Substitutions in an antibody Fv against a Streptomyces helix-turn-helix transcriptional regulator

Target sequence: MRPSASPYCPYCKLGEPERWDNETEWIRQGFLRIPDLTDRELEMFKEMTCGPSNEELGKRLGMTVRTVKFHLENMRGKLGGLSRVQTCLLAVHHRIATCPAGHV

Starting Fv: VH: QVQLVQSGAEVKKPGASVKVSCKASGYTFTSYYIHWVRQAPGQGLEWMGYINPDSGGTSYHQNFKDRVTMTRDTSISTAYMELSRLRSDDTAVYYCARALTDNPRGSLMAIWGQGTTVTVSS VL: DIVMSQSPSSLSASVGDRVTITCKSSQSVLLSSLNINFLAWYQQKPGKSPKLLIYWSSMLKSGVPDRFSGSGSGTDFTLTISSLQPEDFATYYCQQSNSGYTFGQGTKLEIK

Backbone model:
Amino acid sequence: MRPSASPYCPYCKLGEPERWDNETEWIRQGFLRIPDLTDRELEMFKEMTCGPSNEELGKRLGMTVRTVKFHLENMRGKLGGLSRVQTCLLAVHHRIATCPAGHV
Amino acid sequence: QVQLVQSGAEVKKPGASVKVSCKASGYTFTSYYIHWVRQAPGQGLEWMGYINPDSGGTSYHQNFKDRVTMTRDTSISTAYMELSRLRSDDTAVYYCARALTDNPRGSLMAIWGQGTTVTVSS
Amino acid sequence: DIVMSQSPSSLSASVGDRVTITCKSSQSVLLSSLNINFLAWYQQKPGKSPKLLIYWSSMLKSGVPDRFSGSGSGTDFTLTISSLQPEDFATYYCQQSNSGYTFGQGTKLEIK
């Protein structure tokens, strides 16, 4: 079931049901697959909200860059073949959507 | 290999306190919230609260907030739930459960301890 | 609290039957921006801890047989077992995690 259409804005084209679905569907599909991540993939996923380099991820997680690349590729595949940028955006959406105290 | 192992059964008198431990292994303890859920004999599941093991921050259900304290010791990867001023209707199995993802809203309790039976009788 | 009401409280069925359990919430459990319902289904066998079956209304947890399915949106949800097996004898709980954490009262499934 698709959500109700938002009011259409001809300037930004938001509120068109077809366009809205296309632009958010990869987020929804990725979101639904976050529970399939391993504990290490999830730890890395949570660190991606700030768009870190592989070297930064390695330092934060205690991994080599080679190991970072391995986990990142597996994670992106599980999330629907997302790009690195899309994966970072999904991480931000996930943090906001699951915050219990309201959004920042 | 992810596992939560709880302390053993307890028998208590009304008015006493009980402290149940939940030792985590196989994952980074501070990365996931721990929920506490109880189940009275023949009854359903009742959520009591959670703790964020990283910060120690807690959220308690209204029914327990005056009597429950949830803590953790990160050095031994162990969460604790203490319930005070026990009553006979606190007789239940107490479970700890780890979230599947690390966030409270939308949280999924996929990894459960074996349960700790607490019996409160005079 | 969001109150979760399950129906029926118990039922008996035979192996091979299609079984449907419903769950109704007192308030919406929908994250409308992504059309994701924060509702889960658990199975509990006597003397055992609960087991997560279905998450976010319709997603099958890995390792769970595909005879289990979930559907619904907003306030009305359904767990379906398409062909009941002997090992499905258990109590089933719905649970919302949109605002707080509330379980339904449970549905005991007995196999004739």
């Amino acid at each position: 079931m698709r959500p109700s259409a938002s009011p259409y804005c001809p300037y930004c084209k938001l509120g068109e049901p077809e366009r809205w679905d296309n632009e958010t569907e990869w987020i929804r599909q990725g979101f639904l697959r976050i529970p399939d991540l391993t504990d290490r993939e999830l730890e890395m996923f949570k660190e991606m909200t700030c768009g870190p380099s592989n070297e930064e991820l390695g330092k934060r997680l205690g991994m080599t860059v080679r190991t970072v690349k391995f986990h990142l590729e597996n994670m992106r595949g599980k999330l629907g073949g997302l790009s690195r940028v899309q994966t970072c955006l999904l991480a931000v959406h996930h943090r906001i959507a699951t915050c219990p105290a309201g959004h920042v | 290999q992810v596992q939560l192992v709880q302390s053993g059964a307890e028998v208590k008198k009304p008015g006493a306190s009980v402290k149940v431990s939940c030792k985590a292994s196989g994952y980074t303890f501070t990365s996931y919230y721990i929920h506490w859920v109880r189940q009275a004999p023949g009854q359903g599941l009742e959520w009591m609260g959670y703790i964020n093991p990283d910060s120690g921050g807690t959220s308690y259900h209204q029914n327990f907030k005056d009597r429950v304290t949830m803590t953790r010791d990160t050095s031994i990867s162990t969460a604790y739930m203490e319930l005070s001023r026990l009553r006979s209707d606190d007789t239940a199995v107490y479970y700890c459960a780890r979230a599947l993802t690390d966030n409270p809203r939308g949280s999924l309790m996929a990894i459960w301890g074996q349960g700790t039976t607490v019996t409160v009788s005079s | 609290d969001i109150v979760m009401s399950q129906s029926p409280s118990s039922l008996s069925a035979s192996v091979g039957d299609r079984v449907t359990i419903t769950c109704k919430s007192s308030q919406s459990v929908l994250l409308s921006s992504l059309n994701i319902n924060f509702l889960a289904w658990y199975q509990q066998k006597p003397g055992k801890s609960p087991k997560l079956l279905i998450y976010w209304s319709s997603m099958l947890k890995s390792g769970v047989p595909d005879r289990f399915s979930g559907s619904g949106s907003g306030t009305d949800f359904t767990l379906t077992i398409s062909s009941l097996q002997p090992e499905d004898f258990a109590t089933y709980y719905c649970q919302q995690s949109n605002s707080g954490y509330t379980f339904g009262q449970g549905t005991k499934l007995e196999i004739k």

The site on this regulator is mostly helical. The light chain covers a hydrophobic patch around target F31, L32 and P35, while the heavy chain reaches the target's charged D39, E43 and K46 and the stretch from A97 to P100. All structures and binding effects described here come from computation, and none has been measured.

Numbering is sequential along each chain rather than following an antibody scheme. Each variant is built on and compared with the incumbent, the best design so far.

1. Heavy-chain T28 hydrogen-bonds to target E43, heavy-chain S31 bonds through its backbone to target K46, and heavy-chain T101 rests on target L42. What does heavy-chain T28K+S31R+T101Y do?

Prediction: The variant performs about the same in silico, and the starting design stays. The tyrosine lies against target L42, K46 and H94, but the lysine finds no steady partner and the arginine only grazes target E43. Added packing may offset the lost hydrogen bonds.

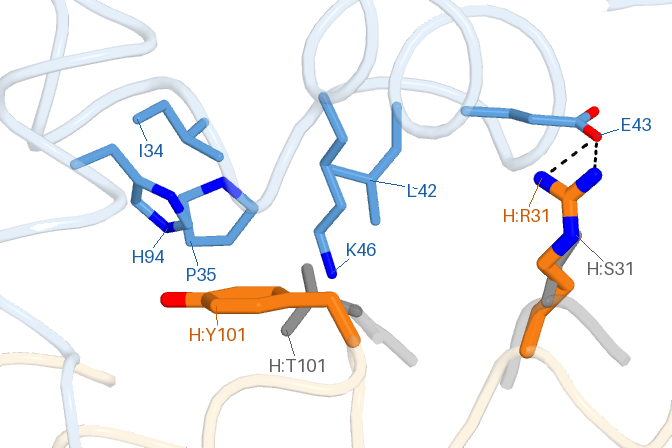
Heavy-chain T101Y and S31R are shown near target L42, E43, K46 and H94, with old side chains gray, new ones orange and target residues blue. These views use one predicted model apiece and draw its polar contacts as dashes; the text goes by what most predictions agree on, which may be fewer bonds.

2. Heavy-chain R105 hydrogen-bonds to the backbone of target A97 and T98, and light-chain W56 covers target F31, L32 and P35. How does heavy-chain R105N + light-chain W56I fare?

Prediction: It is predicted to bind far worse, with no reliable placement on the target. The smaller side chains may fail to span these surfaces, though either substitution could be responsible.

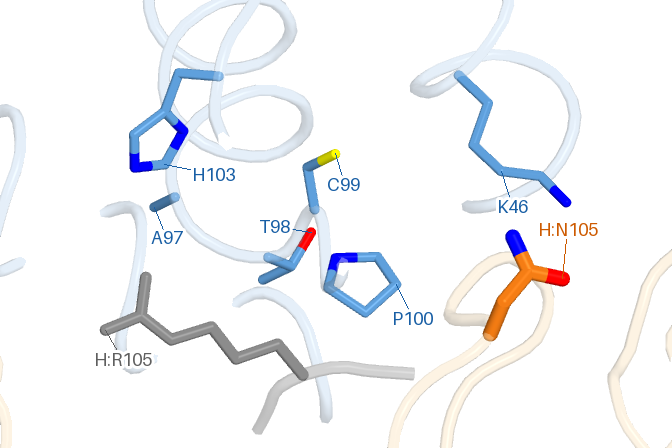
Heavy-chain R105N is overlaid on the earlier design's pose beside target A97, T98 and C99.

3. What follows from light-chain I36D+Y55F? The isoleucine touches target F31 and L32, while the framework tyrosine meets target P35 and hydrogen-bonds to the backbone of target L32.

Prediction: The pair underperforms by a wide margin in silico, leaving the pose uncertain. A charge against hydrophobic residues is probably costly, and phenylalanine lacks the hydrogen-bonding hydroxyl.

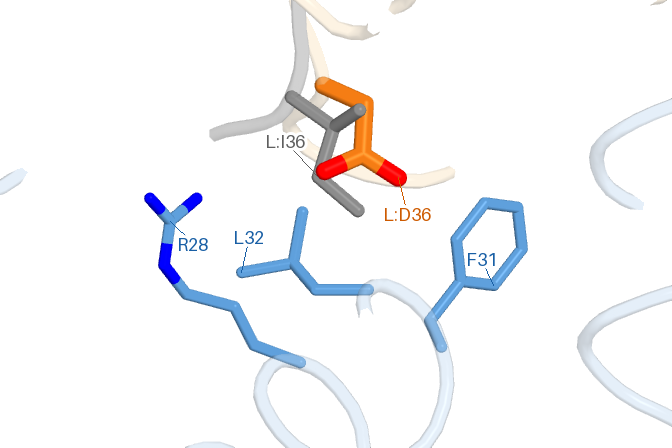
Light-chain I36D is overlaid on the earlier design's pose near target R28, F31 and L32.

4. Heavy-chain R98 forms a salt bridge with target D39, and light-chain F38 leans on target F31. What happens with heavy-chain R98Y + light-chain F38L?

Prediction: Predicted binding is far worse, and no dependable complex emerges. Tyrosine cannot replace the charge pair and leucine offers no aromatic face, so both losses plausibly contribute.

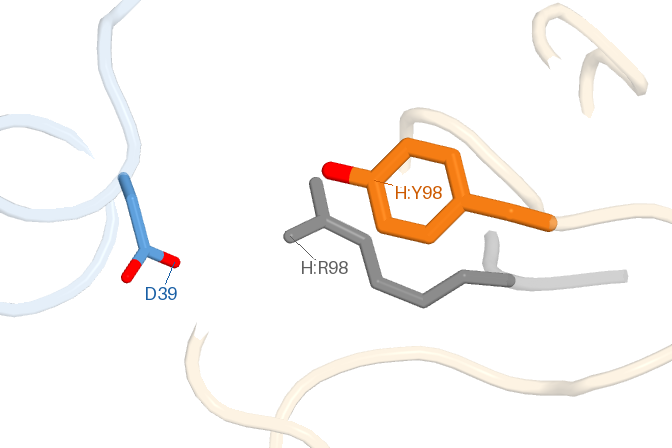
Heavy-chain R98Y appears with target D39.

5. How does heavy-chain R105L+L108F compare? Both positions lie in CDR-H3, where the arginine holds the backbone of target A97 and T98 and the original leucine touches target P35.

Prediction: This variant greatly underperforms in silico and cannot be placed with confidence. Leucine makes no side-chain hydrogen bonds, and the phenylalanine may crowd target P35.

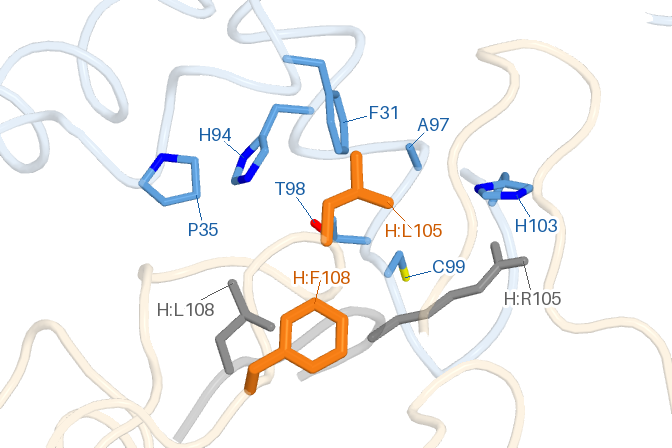
Heavy-chain R105L and L108F are overlaid on the earlier design's pose near target P35, A97 and T98.

6. Heavy-chain A110 has no steady target contact, and light-chain N35 bonds through its backbone to target R28. What does heavy-chain A110I + light-chain N35D do?

Prediction: It is predicted to bind better and becomes the incumbent. The aspartate keeps the backbone bond and adds a salt bridge to target R2. The isoleucine makes no steady contact, but heavy-chain L100 now reaches target L42. The gain could reflect charge pairing, an indirect adjustment of CDR-H3, or both.

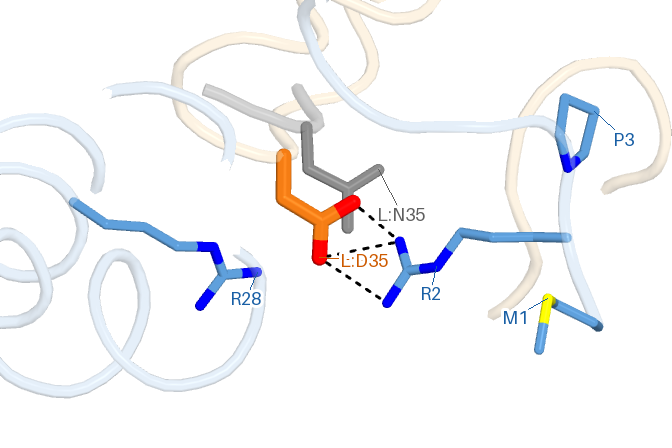
Light-chain N35D appears with target R2 and R28.

7. What is the effect of light-chain F38I+Y55F? The original phenylalanine contacts target F31, and the tyrosine engages target P35 and the backbone of target L32.

Prediction: The variant is predicted to bind far worse, without a trustworthy pose. Although both replacements are hydrophobic, the patch may require the ring at the first position, the hydroxyl at the second, or both.

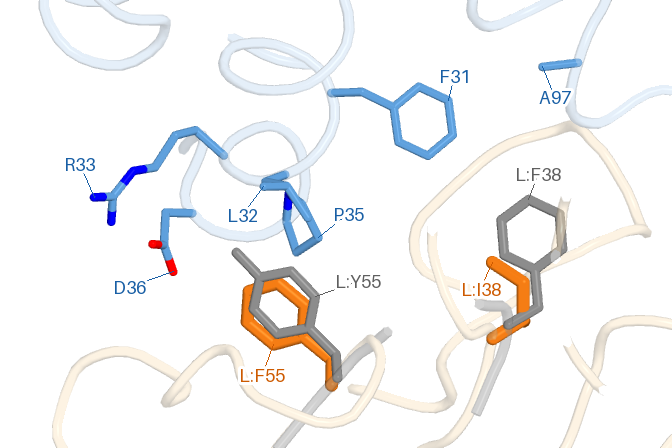
Light-chain Y55F and F38I are drawn with target F31, L32 and P35.

8. Heavy-chain T28 now only brushes target E43, while light-chain Y55 retains its contacts with target L32 and P35. How does heavy-chain T28I + light-chain Y55N fare?

Prediction: It underperforms the incumbent in silico. The isoleucine settles against target E43 and the asparagine still touches target P35, but the hydrogen bond to target L32 disappears. Asparagine is probably too short to reach that backbone, and contacts gained elsewhere seem not to compensate.

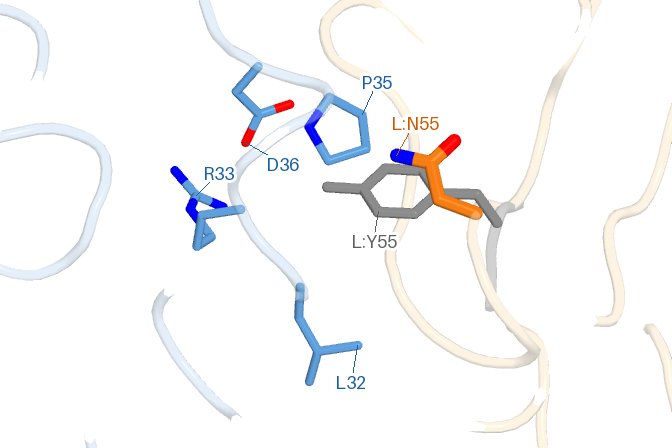
Light-chain Y55N is shown beside target L32 and P35.

9. Heavy-chain Y32 lies against target D39 and L42 and bonds to the former's backbone, much as light-chain Y55 bonds to that of target L32. What comes of heavy-chain Y32E + light-chain Y55D?

Prediction: Binding is predicted to be far worse, and the pose is unresolved. Both rings are lost, and the new acids may be repelled by target D36, D39 and E43.

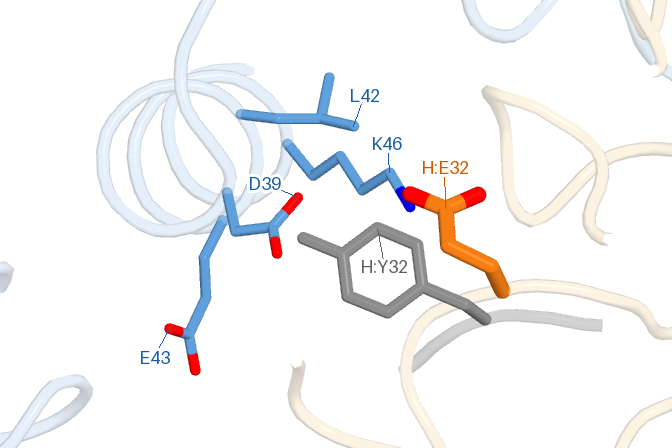
Heavy-chain Y32E appears with target D39, L42 and E43.

10. Heavy-chain S31 bonds through its backbone to target K46, and light-chain S33 skims target W20. What does heavy-chain S31H + light-chain S33Y do?

Prediction: The pair outperforms the incumbent in silico and is carried forward. The histidine contacts and hydrogen-bonds to target E43, while the tyrosine lies against target W20 and H93, bonding to the latter. Larger polar rings seem to reach partners that serine cannot, though neither substitution is tested alone.

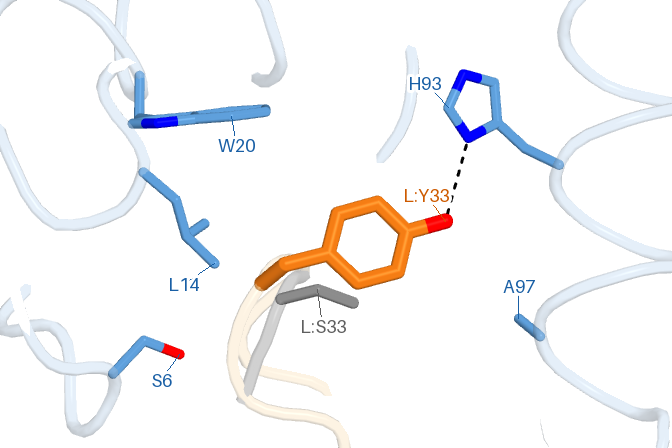
Light-chain S33Y is drawn with target L14, W20 and H93.

11. How does heavy-chain T101S+N103R+M109L compare? The threonine touches target L42, the asparagine contacts and hydrogen-bonds to target T98, and the methionine has no steady target partner.

Prediction: Predicted to bind better, this variant becomes the incumbent. The arginine keeps the contacts with target T98 and adds a hydrogen bond to the backbone of target R95, while heavy-chain R105 gains target C99. The serine only grazes the target and the leucine makes no steady contact. Arginine's reach is a plausible explanation, but its share is unknown.

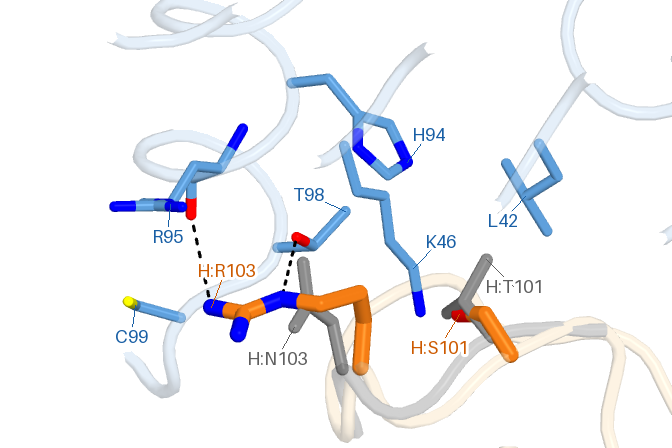
Heavy-chain N103R and T101S appear with target L42, K46, R95 and T98.

12. What happens with light-chain S32Q+D35A+I36F? In this CDR-L1 stretch, the serine brushes target S6, the aspartate engages target R2 and R28, and the isoleucine sits against target R28, F31 and L32.

Prediction: It is predicted to bind worse. The glutamine reaches target P7, but the alanine loses both the salt bridge and the backbone bond. The new phenylalanine covers target F31 and L32 while light-chain F38 loses its contact there, suggesting competition for space.

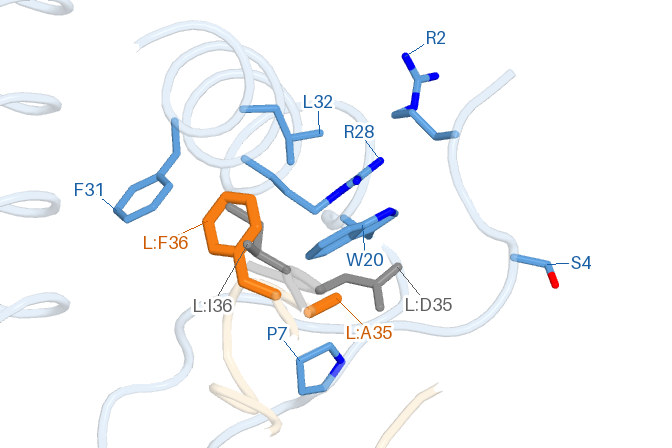
Light-chain D35A and I36F are shown with target R2, R28, F31 and L32.

13. Light-chain Y33 now touches target L14 and hydrogen-bonds to target H93, and light-chain D35 pairs with target R2. What does light-chain Y33S+D35N, restoring both starting residues, do?

Prediction: Predicted binding is about the same, so the incumbent stays. The bond to target H93 and the salt bridge vanish, while the asparagine keeps the backbone bond to target R28 and touches target W20. The lost contacts appear dispensable here, suggesting that the heavy-chain substitutions mattered in variants 6 and 10.

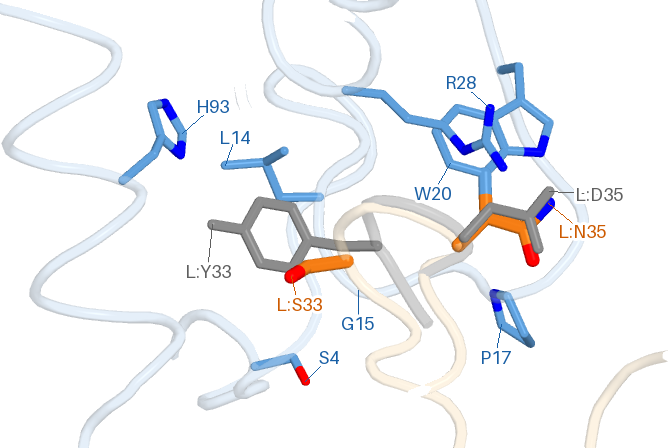
Light-chain D35N and Y33S appear with target L14, W20, R28 and H93.

14. Heavy-chain R103 hydrogen-bonds to target R95 and T98, while light-chain L34 rests on target I27 and F31 and bonds through its backbone to target R28. How does heavy-chain R103K + light-chain L34G fare?

Prediction: It underperforms severely in silico. The lysine loses both hydrogen bonds and puts its charge near the positive target R95, and the glycine merely grazes target R28. Repulsion and lost hydrophobic packing could each contribute.

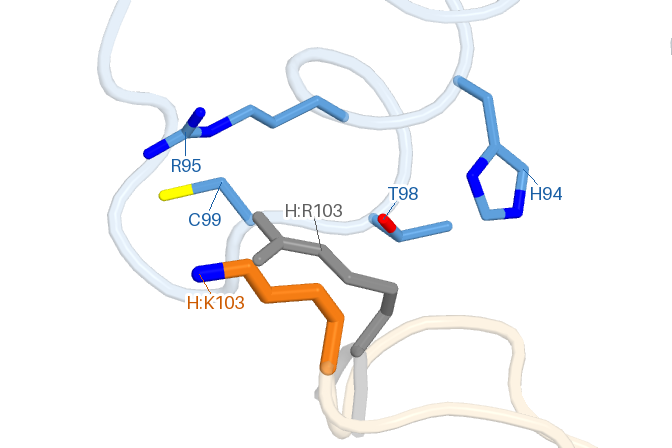
Heavy-chain R103K is drawn beside target R95 and T98.

15. What follows from heavy-chain S101A + light-chain D35Q+M59F? The serine skims target L42 and K46, the aspartate engages target R2 and R28, and the methionine lies along target L32 and R33.

Prediction: The variant is predicted to bind far worse. The alanine changes little, the glutamine keeps only the backbone bond to target R28, and the phenylalanine touches only target L32. Flexible methionine may fit better than a rigid ring, but these modest changes do not explain so large a drop.

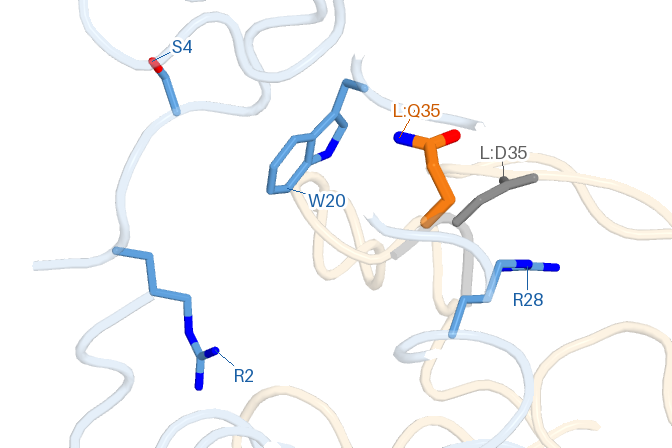
Light-chain D35Q appears with target R2, W20 and R28.

16. Heavy-chain H31 bonds to target E43, heavy-chain L108 touches target P35, and light-chain Y33 meets target L14 and H93. What does heavy-chain H31A+L108V + light-chain Y33H do?

Prediction: In silico, it underperforms by a large margin. The bonds to target E43 and H93 disappear, and the valine has no steady contact. Since variant 13 tolerates losing the tyrosine, the shortened heavy-chain side chains are the likelier cause.

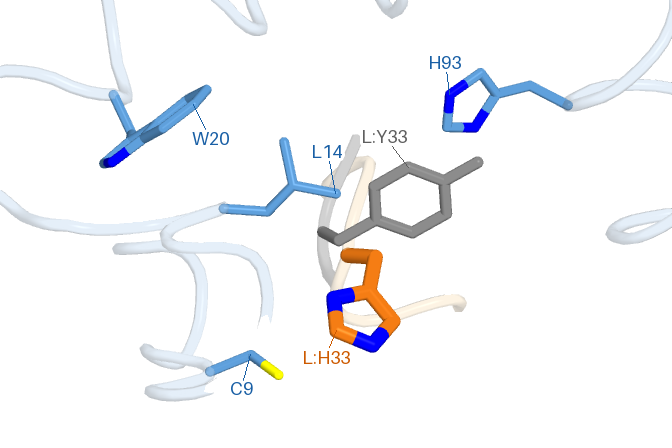
Light-chain Y33H is shown with target L14, W20 and H93.

17. How does heavy-chain Y27R+R105A compare? The tyrosine grazes target D39, while the original arginine bonds to the backbone of target A97 and T98 and lies against target T98 and C99.

Prediction: It is predicted to bind far worse. The new arginine pairs with target E43 but sits near the positive target R40. The alanine keeps the backbone bond to target T98 and loses the bond to target A97. That loss may matter, consistent with variants 2 and 5, although repulsion could contribute too.

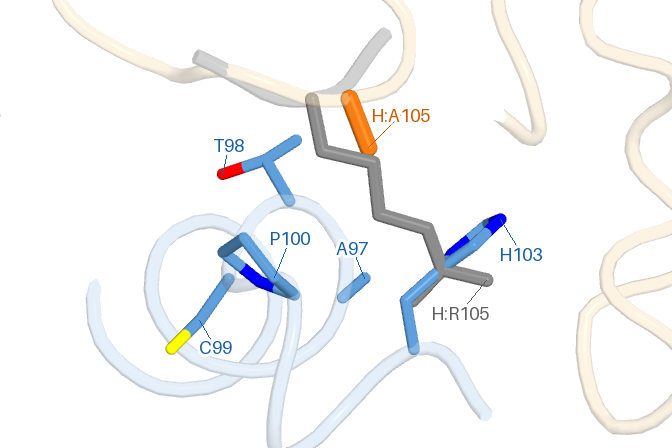
Heavy-chain R105A appears with target A97, T98, C99 and H103.

The best design overall is variant 11, which is predicted to bind far better than the start. It carries heavy-chain S31H+T101S+N103R+M109L+A110I and light-chain S33Y+N35D.

Final Fv: VH: QVQLVQSGAEVKKPGASVKVSCKASGYTFTHYYIHWVRQAPGQGLEWMGYINPDSGGTSYHQNFKDRVTMTRDTSISTAYMELSRLRSDDTAVYYCARALSDRPRGSLLIIWGQGTTVTVSS VL: DIVMSQSPSSLSASVGDRVTITCKSSQSVLLSYLDINFLAWYQQKPGKSPKLLIYWSSMLKSGVPDRFSGSGSGTDFTLTISSLQPEDFATYYCQQSNSGYTFGQGTKLEIK

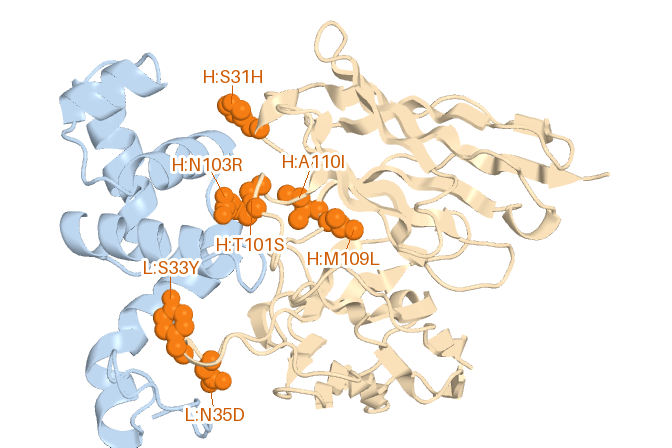
The final complex is shown with the target pale blue, the binder pale orange and side chains that differ from the start as orange spheres.

Because every variant combines substitutions, preferences at single positions remain inferences. Over target I27, F31, L32 and P35, the predictions favor a closely fitted hydrophobic surface: aliphatic light-chain L34 and I36 and heavy-chain L108, aromatic light-chain F38 and W56, and flexible light-chain M59. Light-chain Y55 adds a hydroxyl that reaches the target backbone.

On the polar side, they favor heavy-chain R98 and Y32 at target D39, a hydrogen-bonding heavy-chain H31 at target E43, and the long donors heavy-chain R103 and R105 along the backbone of target R95 to T98. Light-chain Y33 and D35 look optional, since serine and asparagine together serve about as well.

The predictions disfavor acids against the hydrophobic patch or near the target's own acids, positive charges beside target R40 or R95 without a backbone bond, and replacements that shorten or reshape the central packing side chains.